Scientist: The binder covers two largely hydrophobic helical stretches, and the loop joining them, on mobilization protein MobB from Burkholderiaceae.

The target is: MLKNRAAIKSVAIYLRMTAKDKAAIEERAKERKMTVTEYLTRTGLARLTRQRADVDAIHQLRLCVEELKGIHRALQLLPTEAPMIDPATLEQTMQEICAAIQRIWRKGERG

The starting 87-residue minibinder is: GKSREERRREVRRRLERLLARLQELIRRYFPDASPEERREVEAALREAARAGEDGRPVRPPPDLTPFAVLAFLRFMVEVAMRELSAA

A model of the two together, with the target as the first chain:
């Protein structure tokens, strides 16, 4: 019975990093039941595909934020005696989330 | 115009739809959050819940991953659902 051969690895990349970063990468790979090489290869190659999925996901996130802003405004028109979060604070938090989404978008465009 | 109760029902439906959409986005697009990232987000959500209860500003970290943004959006929807139920 023939065993399935692993893909032949014909080249290498040499990485230098801090011990802390190496340990963190090893732990992330172990959690996913991957070798470090498999983990780094998947995450590196998926960056471009992940960027397209991230772009779609970021677009969907922006739609969700706009809907939440609309819902928040509608809630302010409904009498509430004891709101759990101050309306001004909630609005500021939504603006900070929007800014974070835009930062993720810009990083994705450069990466 | 619309009655108060009609407006409440509409807001509830919008929140439920939004919550379901956020859960789908988390499942579909962000299955790879590391335990470290999940722990950090969970700690930030606990602090956000505490701040909300105390009337303090609720703030996400300045450099969020998409997973963290989704988690904070889900938290905000859950707060809105509780506020709607209390009103």

Colleague: All structures and outcomes here are computed, not measured. Binder positions 4–29 lie in its first helix, 45–52 in its second, 58–64 in a loop and 66–86 in its third helix. Substitutions are always in the binder; the residues it touches are the target's.

Scientist: Arg14 forms a salt bridge with Glu67 and touches Ile71; Arg21 touches Cys64. Would Arg14Gly with Arg21Lys bind better or worse?

Colleague: Worse than the start, by prediction, with no reliable placement on the target. Glycine may destabilise the helix.

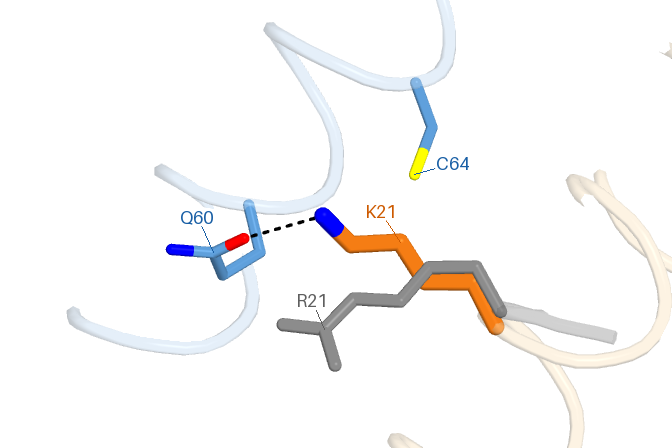
Arg21Lys near target Gln60 and Cys64, with the old side chain gray, the new orange and target residues blue. These views use one predicted model apiece and draw its polar contacts as dashes; only those that persist from model to model count as bonds in the text.

Scientist: Val11 touches Leu75; Ala86 has no steady partner. Is Val11Ile with Ala86Arg a gain, a loss or neutral?

Colleague: A predicted gain, and both are kept. Ile11 spans Ala74, Leu75 and Leu78; Arg86 touches Met84 and hydrogen-bonds to Ala82's backbone. Either side chain's longer reach could help.

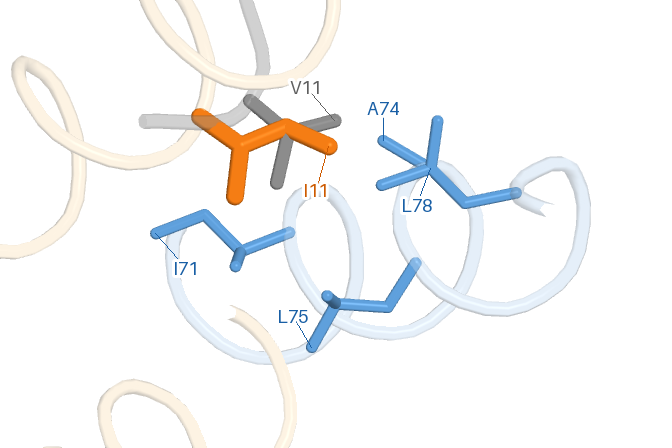
Val11Ile near target Ala74, Leu75 and Leu78.

Scientist: Leu25 touches Gln60; Glu83 touches Pro83 and Met84, bonding to the latter's backbone. Does Leu25Ile with Glu83Asn improve the fit?

Colleague: No, modelled binding is about unchanged, so neither stays. Ile25 retains Gln60, and Asn83 bonds to the Met84 and Ile85 backbones, apparently doing similar jobs.

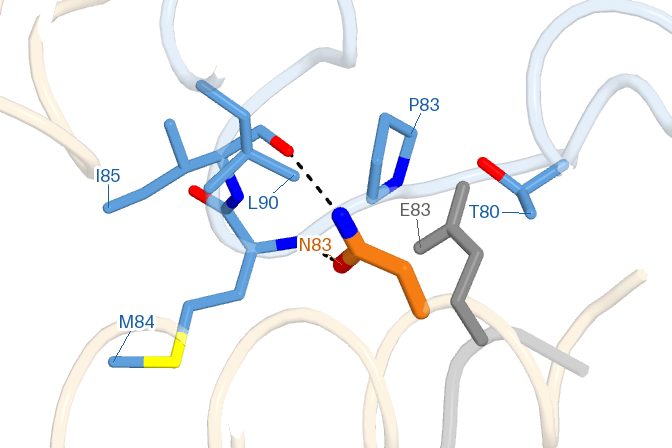
Glu83Asn near target Pro83, Met84 and Ile85.

Scientist: Arg8 touches Leu78, Val58 touches Ile85 and bonds through its backbone to Thr93, and Leu70 touches Leu61. How do Arg8Lys, Val58Ile and Leu70Asn affect recognition?

Colleague: Predicted recognition improves, and all three carry forward. Binder Ile58 keeps the bond and rests against Thr89 and Thr93, perhaps seating the loop better. Lys8 only grazes Leu78; Asn70 retains Leu61.

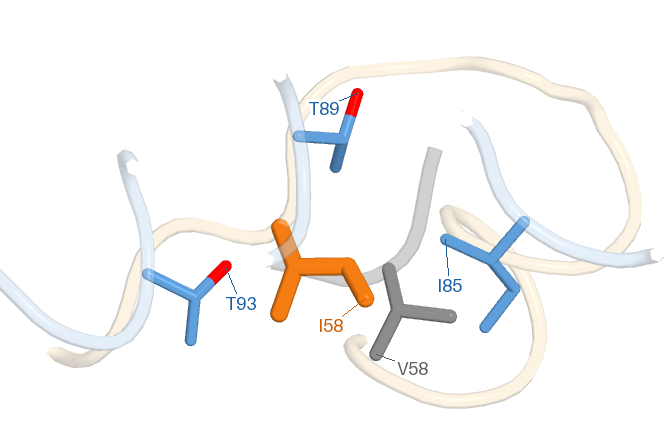
Val58Ile near target Ile85, Thr89 and Thr93.

Scientist: Leu22 touches Cys64; Glu83 now bonds to the Met84 and Ile85 backbones. What do Leu22Ile and Glu83Lys do to binding strength?

Colleague: Predicted strength falls sharply, so both are dropped. Ile22 scarcely reaches Cys64, and Lys83 touches Met84 without either bond, probably because its side chain cannot accept hydrogen bonds.

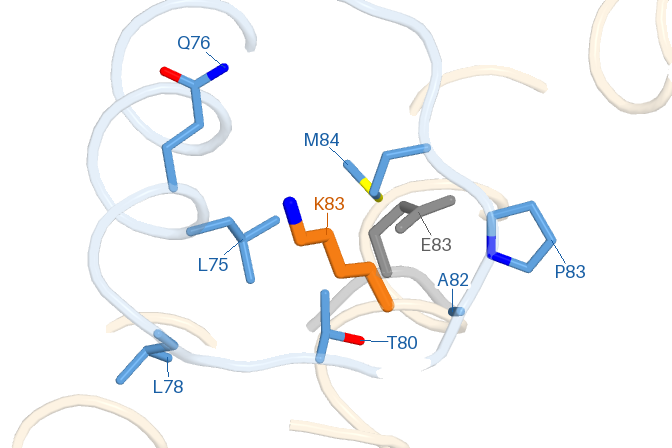
Glu83Lys near target Pro83 and Met84.

Scientist: Ile11 now touches Ala74, and Pro66 touches Ile104. Would Ile11Leu with Pro66Leu bind better or worse than the best design so far?

Colleague: Better, by prediction, and both stay. Leu11 covers Ile71, Ala74 and Leu75, while Leu66 reaches target Asp54, Ile58, Leu61 and Ile104. Both plausibly bury more hydrophobic surface.

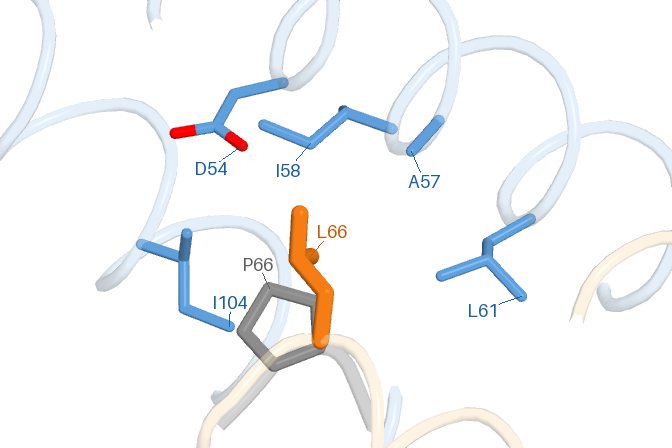
Pro66Leu near target Asp54, Ile58, Leu61 and Ile104.

Scientist: Leu66 holds that patch, and Pro62's backbone bonds to Arg103. How would you label the variant with Pro62Glu and Leu66Pro?

Colleague: A predicted loss. Glu62 keeps the bond, but Pro66 reaches only target Ile58 and Ile104, suggesting an underfilled patch.

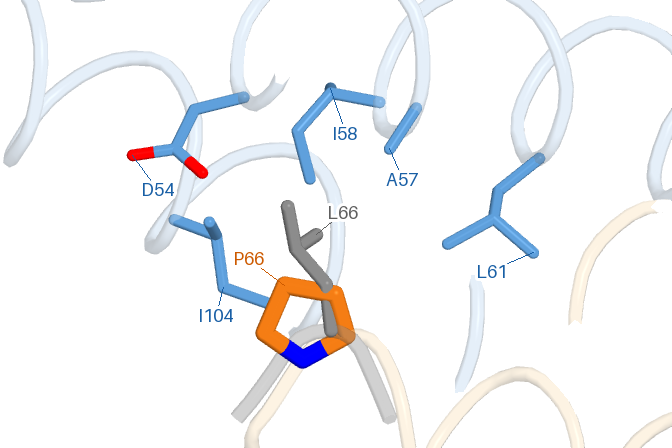
Leu66Pro near target Asp54, Ile58, Leu61 and Ile104.

Scientist: Leu11 covers Ile71, Ala74 and Leu75; Leu15 also meets Ile71. Do Leu11Phe and Leu15Met improve complementarity?

Colleague: No, computed binding worsens greatly. Met15 retains Ile71, but Phe11 trades Ile71 and Leu75 for Leu78. Its ring may fit poorly there.

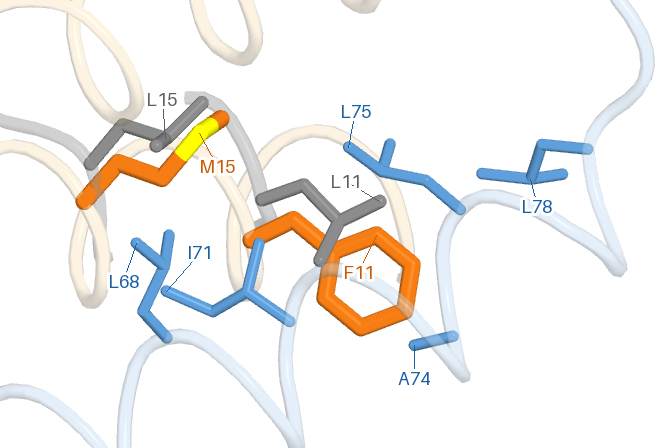
Leu11Phe and Leu15Met near target Ile71, Ala74, Leu75 and Leu78.

Scientist: Arg14 pairs with Glu67, Tyr29 touches Asp56 and Ala57, and Arg86 bonds to Ala82. How does recognition respond to Arg14Lys, Tyr29Asn and Arg86Val?

Colleague: It is predicted to suffer. Binder Arg21 takes over the salt bridge, Asn29 keeps only Ala57, and Val86's backbone bonds to Thr80. Shortening positions 29 and 86 may sacrifice useful packing.

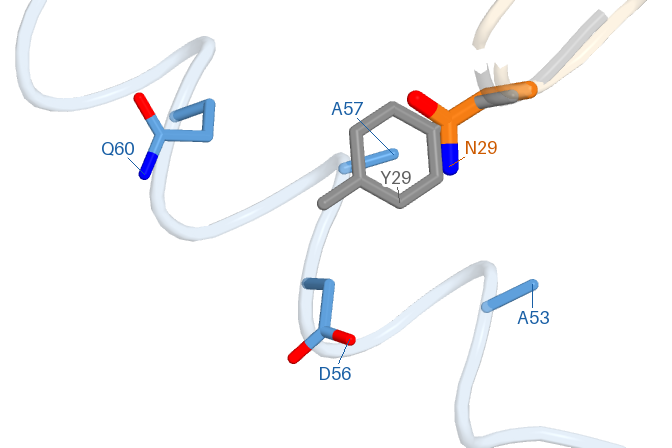
Tyr29Asn near target Ala53, Asp56 and Ala57.

Scientist: Arg14 contacts Glu67 and Ile71; terminal Ala87 skims Leu78 and Thr80. What is the impact of Arg14Thr with Ala87Ile?

Colleague: Expected binding strength is essentially unaffected; neither is kept. Thr14 touches both partners without the salt bridge, and Ile87 settles against Leu78 and Thr80. The bridge may be dispensable, or the packing compensates.

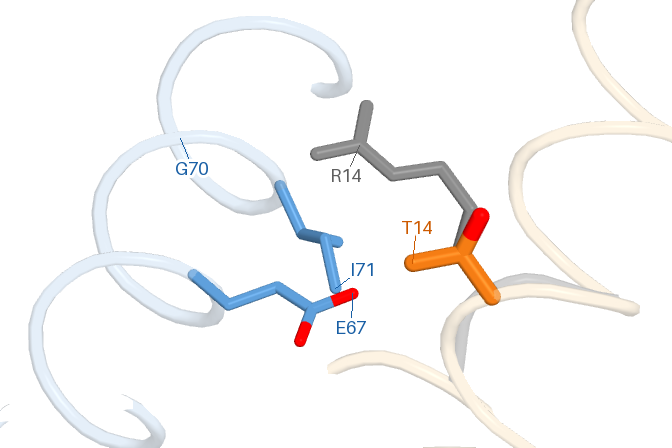
Arg14Thr near target Glu67 and Ile71.

Scientist: Leu18 lies against Cys64, Glu67 and Leu68, and Leu22 against Cys64. Would Leu18His with Leu22Phe bind better or worse?

Colleague: Far worse, in a prediction that yields no dependable bound arrangement. Burying polar histidine or crowding in phenylalanine could be responsible.

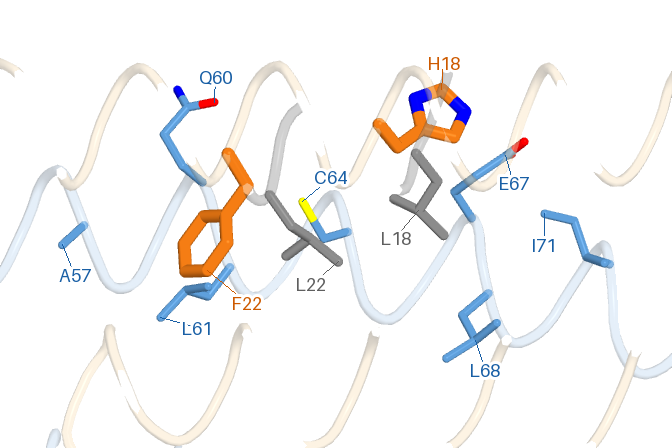
Leu18His and Leu22Phe, laid onto the earlier pose, near target Cys64, Glu67 and Leu68.

Scientist: Gly52 has no steady partner, and Pro60 touches Glu96. Is Gly52Ala with Pro60Val a gain, a loss or neutral?

Colleague: A computed gain, making this the best design so far. Ala52 meets Ile85; Val60 touches Glu96 and Ile97 and makes a backbone hydrogen bond to Glu96. Replacing proline frees an amide hydrogen, which may permit that bond.

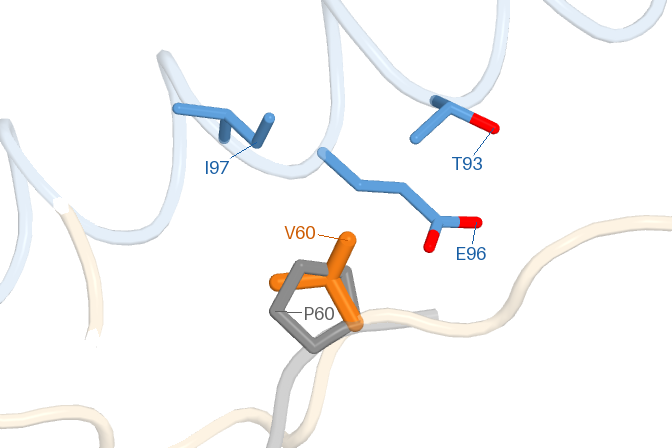
Pro60Val near target Thr93, Glu96 and Ile97.

Scientist: Leu45 lacks a steady partner, Met76 touches Thr93 and Met94, and Leu84 touches Leu75. Do Leu45Val, Met76Leu and Leu84Asn improve the fit?

Colleague: No, predicted binding is much weaker. Val45 remains unengaged, Leu76 loses Met94, and Asn84 merely brushes Leu78. Lost hydrophobic contact is a likely cause.

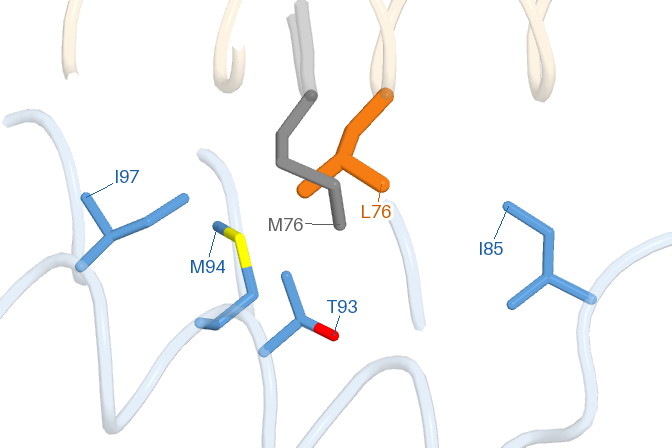
Met76Leu near target Thr93 and Met94, with the old binder laid onto the new pose.

Scientist: Leu11 covers Ile71, Ala74 and Leu75; binder Ile58 touches and bonds to Thr93. How do Leu11Met and Ile58Tyr affect recognition?

Colleague: Modelled recognition suffers badly. Met11 exchanges Ile71 for Leu78, and Tyr58 loses the bond, hardly reaching Thr89 and Thr93. Tyrosine's bulk may unseat the loop.

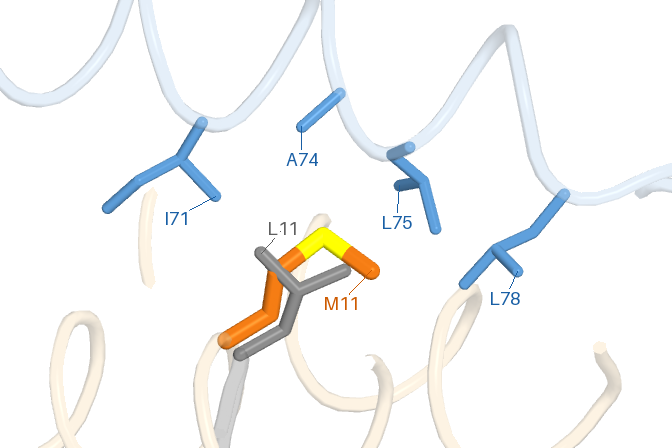
Leu11Met near target Ile71, Ala74, Leu75 and Leu78.

Scientist: Arg14 pairs with Glu67, and Val79 touches Ile85. What do Arg14Lys and Val79Ile do to binding strength?

Colleague: It is predicted to stay about level, so neither is adopted. Lys14 touches Ile71, Ile79 retains Ile85, and binder Arg21 picks up Glu67, possibly compensating for the lost bridge.

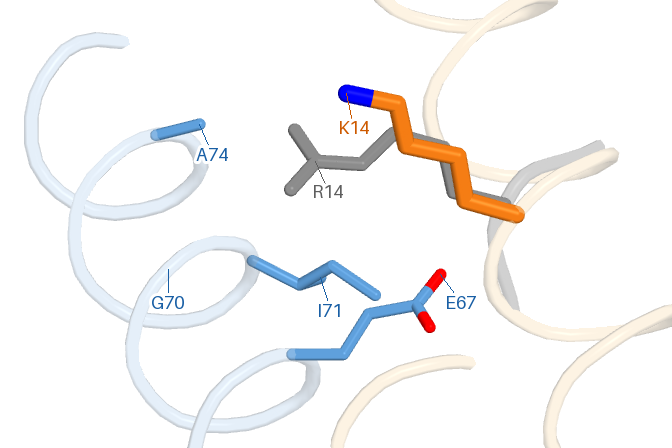
Arg14Lys near target Glu67 and Ile71.

Scientist: Arg21 touches Cys64, Leu25 touches Gln60, and Val60 holds Glu96 and Ile97. Would a variant with Arg21Trp, Leu25Gln and Val60Arg bind better or worse?

Colleague: Far worse, by prediction, although Trp21 bonds to Gln60 and Gln25 to Ala57's backbone. Arg60 loses Ile97 and its backbone bond, and binder Arg59 loses its salt bridge with Glu96. Loop disruption may outweigh the additions.

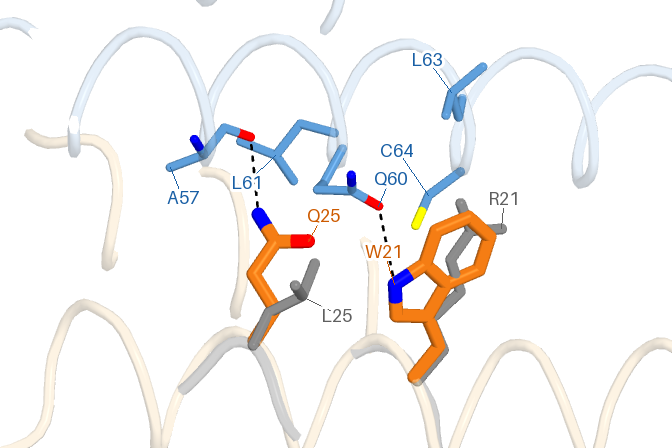
Arg21Trp and Leu25Gln near target Ala57, Gln60 and Cys64.

Scientist: Binder Ile58 and Pro62 bond through their backbones to Thr93 and Arg103, respectively. How would you label Ile58Arg with Pro62Glu?

Colleague: A large predicted loss. Glu62 keeps its bond; Arg58 loses its own and only skims Thr89, Leu90, Thr93 and Glu96. Position 58 seems to prefer compact, branched side chains.

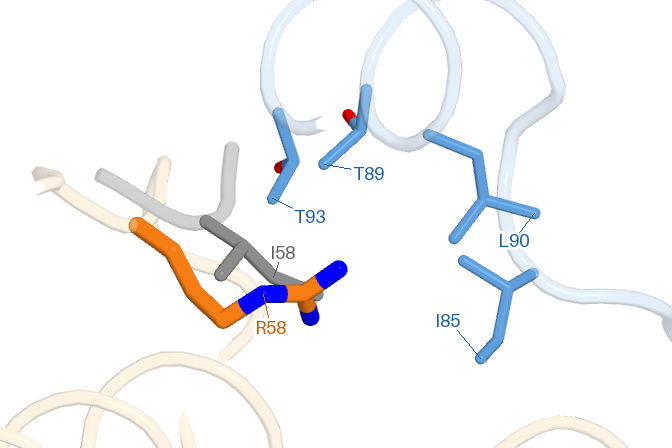
Ile58Arg near target Thr89, Leu90 and Thr93.

Scientist: Val60 holds Glu96 and Ile97, and Arg82 touches Met84. Do Val60Trp and Arg82Glu improve complementarity?

Colleague: No, computed binding worsens markedly. Glu82 retains Met84 and Trp60 touches Thr93 and Glu96, but the backbone bonds from binder positions 58 and 60 disappear, along with Arg59's salt bridge. Tryptophan may pry the loop away.

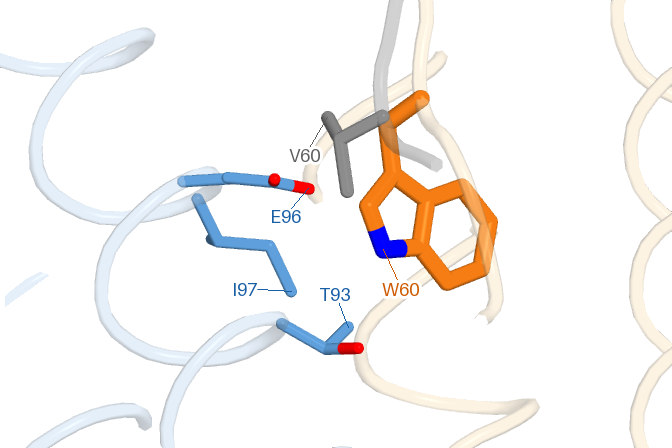
Val60Trp near target Thr93, Glu96 and Ile97.

Scientist: Leu66 contacts target Asp54, Ile58, Leu61 and Ile104; Phe72 grazes Ile97. How do Leu66Lys and Phe72Met affect recognition?

Colleague: Predicted recognition suffers severely, and the binder shifts. Lys66 makes only a salt bridge with Asp54, and Met72 has no steady partner. A charge pair probably cannot replace that hydrophobic packing.

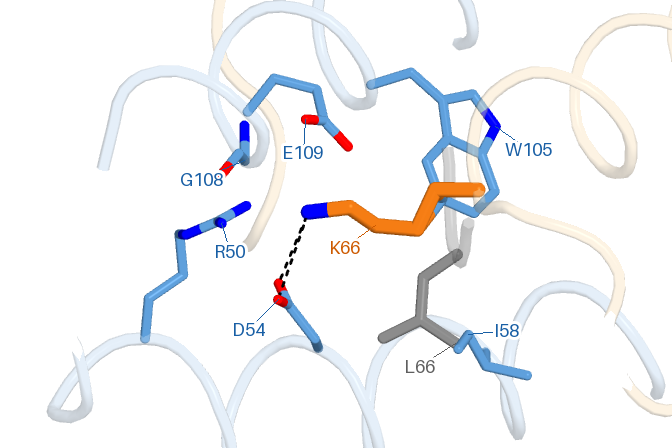
Leu66Lys near target Asp54 and Ile58, with the old binder laid onto the new pose.

Scientist: Which design is best overall?

Colleague: The one carrying Arg8Lys, Val11Leu, Gly52Ala, Val58Ile, Pro60Val, Pro66Leu, Leu70Asn and Ala86Arg. It is predicted to bind far better than the start, with a confidently modelled interface.

Its sequence is: GKSREERKRELRRRLERLLARLQELIRRYFPDASPEERREVEAALREAARAAEDGRPIRVPPDLTLFAVNAFLRFMVEVAMRELSRA

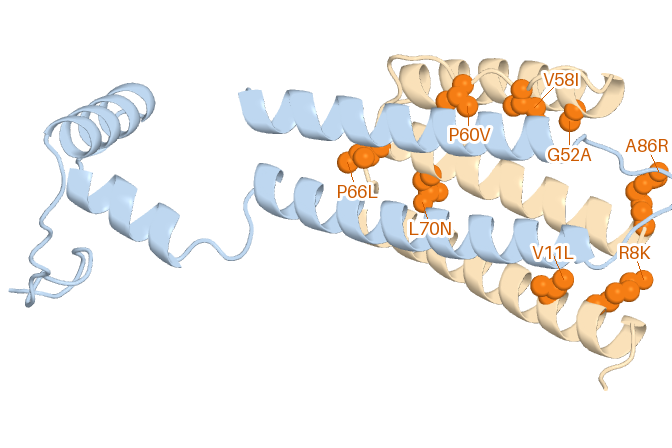
The final complex, with the target pale blue, the binder pale orange and side chains differing from the start as orange spheres.

Scientist: What does this target want from a binder?

Colleague: Substitutions come in groups, so individual preferences are inferred. The predictions favor leucines at binder positions 11, 18, 22 and 84 along target Cys64 to Leu75, Leu66 against Leu61 and Ile104, Met76 against Met94, and small Ala52 against Ile85. In the binder's loop, they favor branched Ile58 and Val60, with backbone bonds to Thr93 and Glu96, and Arg59 paired with Glu96. A hydrogen-bond acceptor suits position 83, while position 14 appears to tolerate lysine or threonine.

They disfavor variants with aromatic or long charged side chains at 58 and 60, phenylalanine or methionine at 11, glycine at 14, lysine at 83, proline at 66, or polar replacements for the leucines at 18, 66 and 84.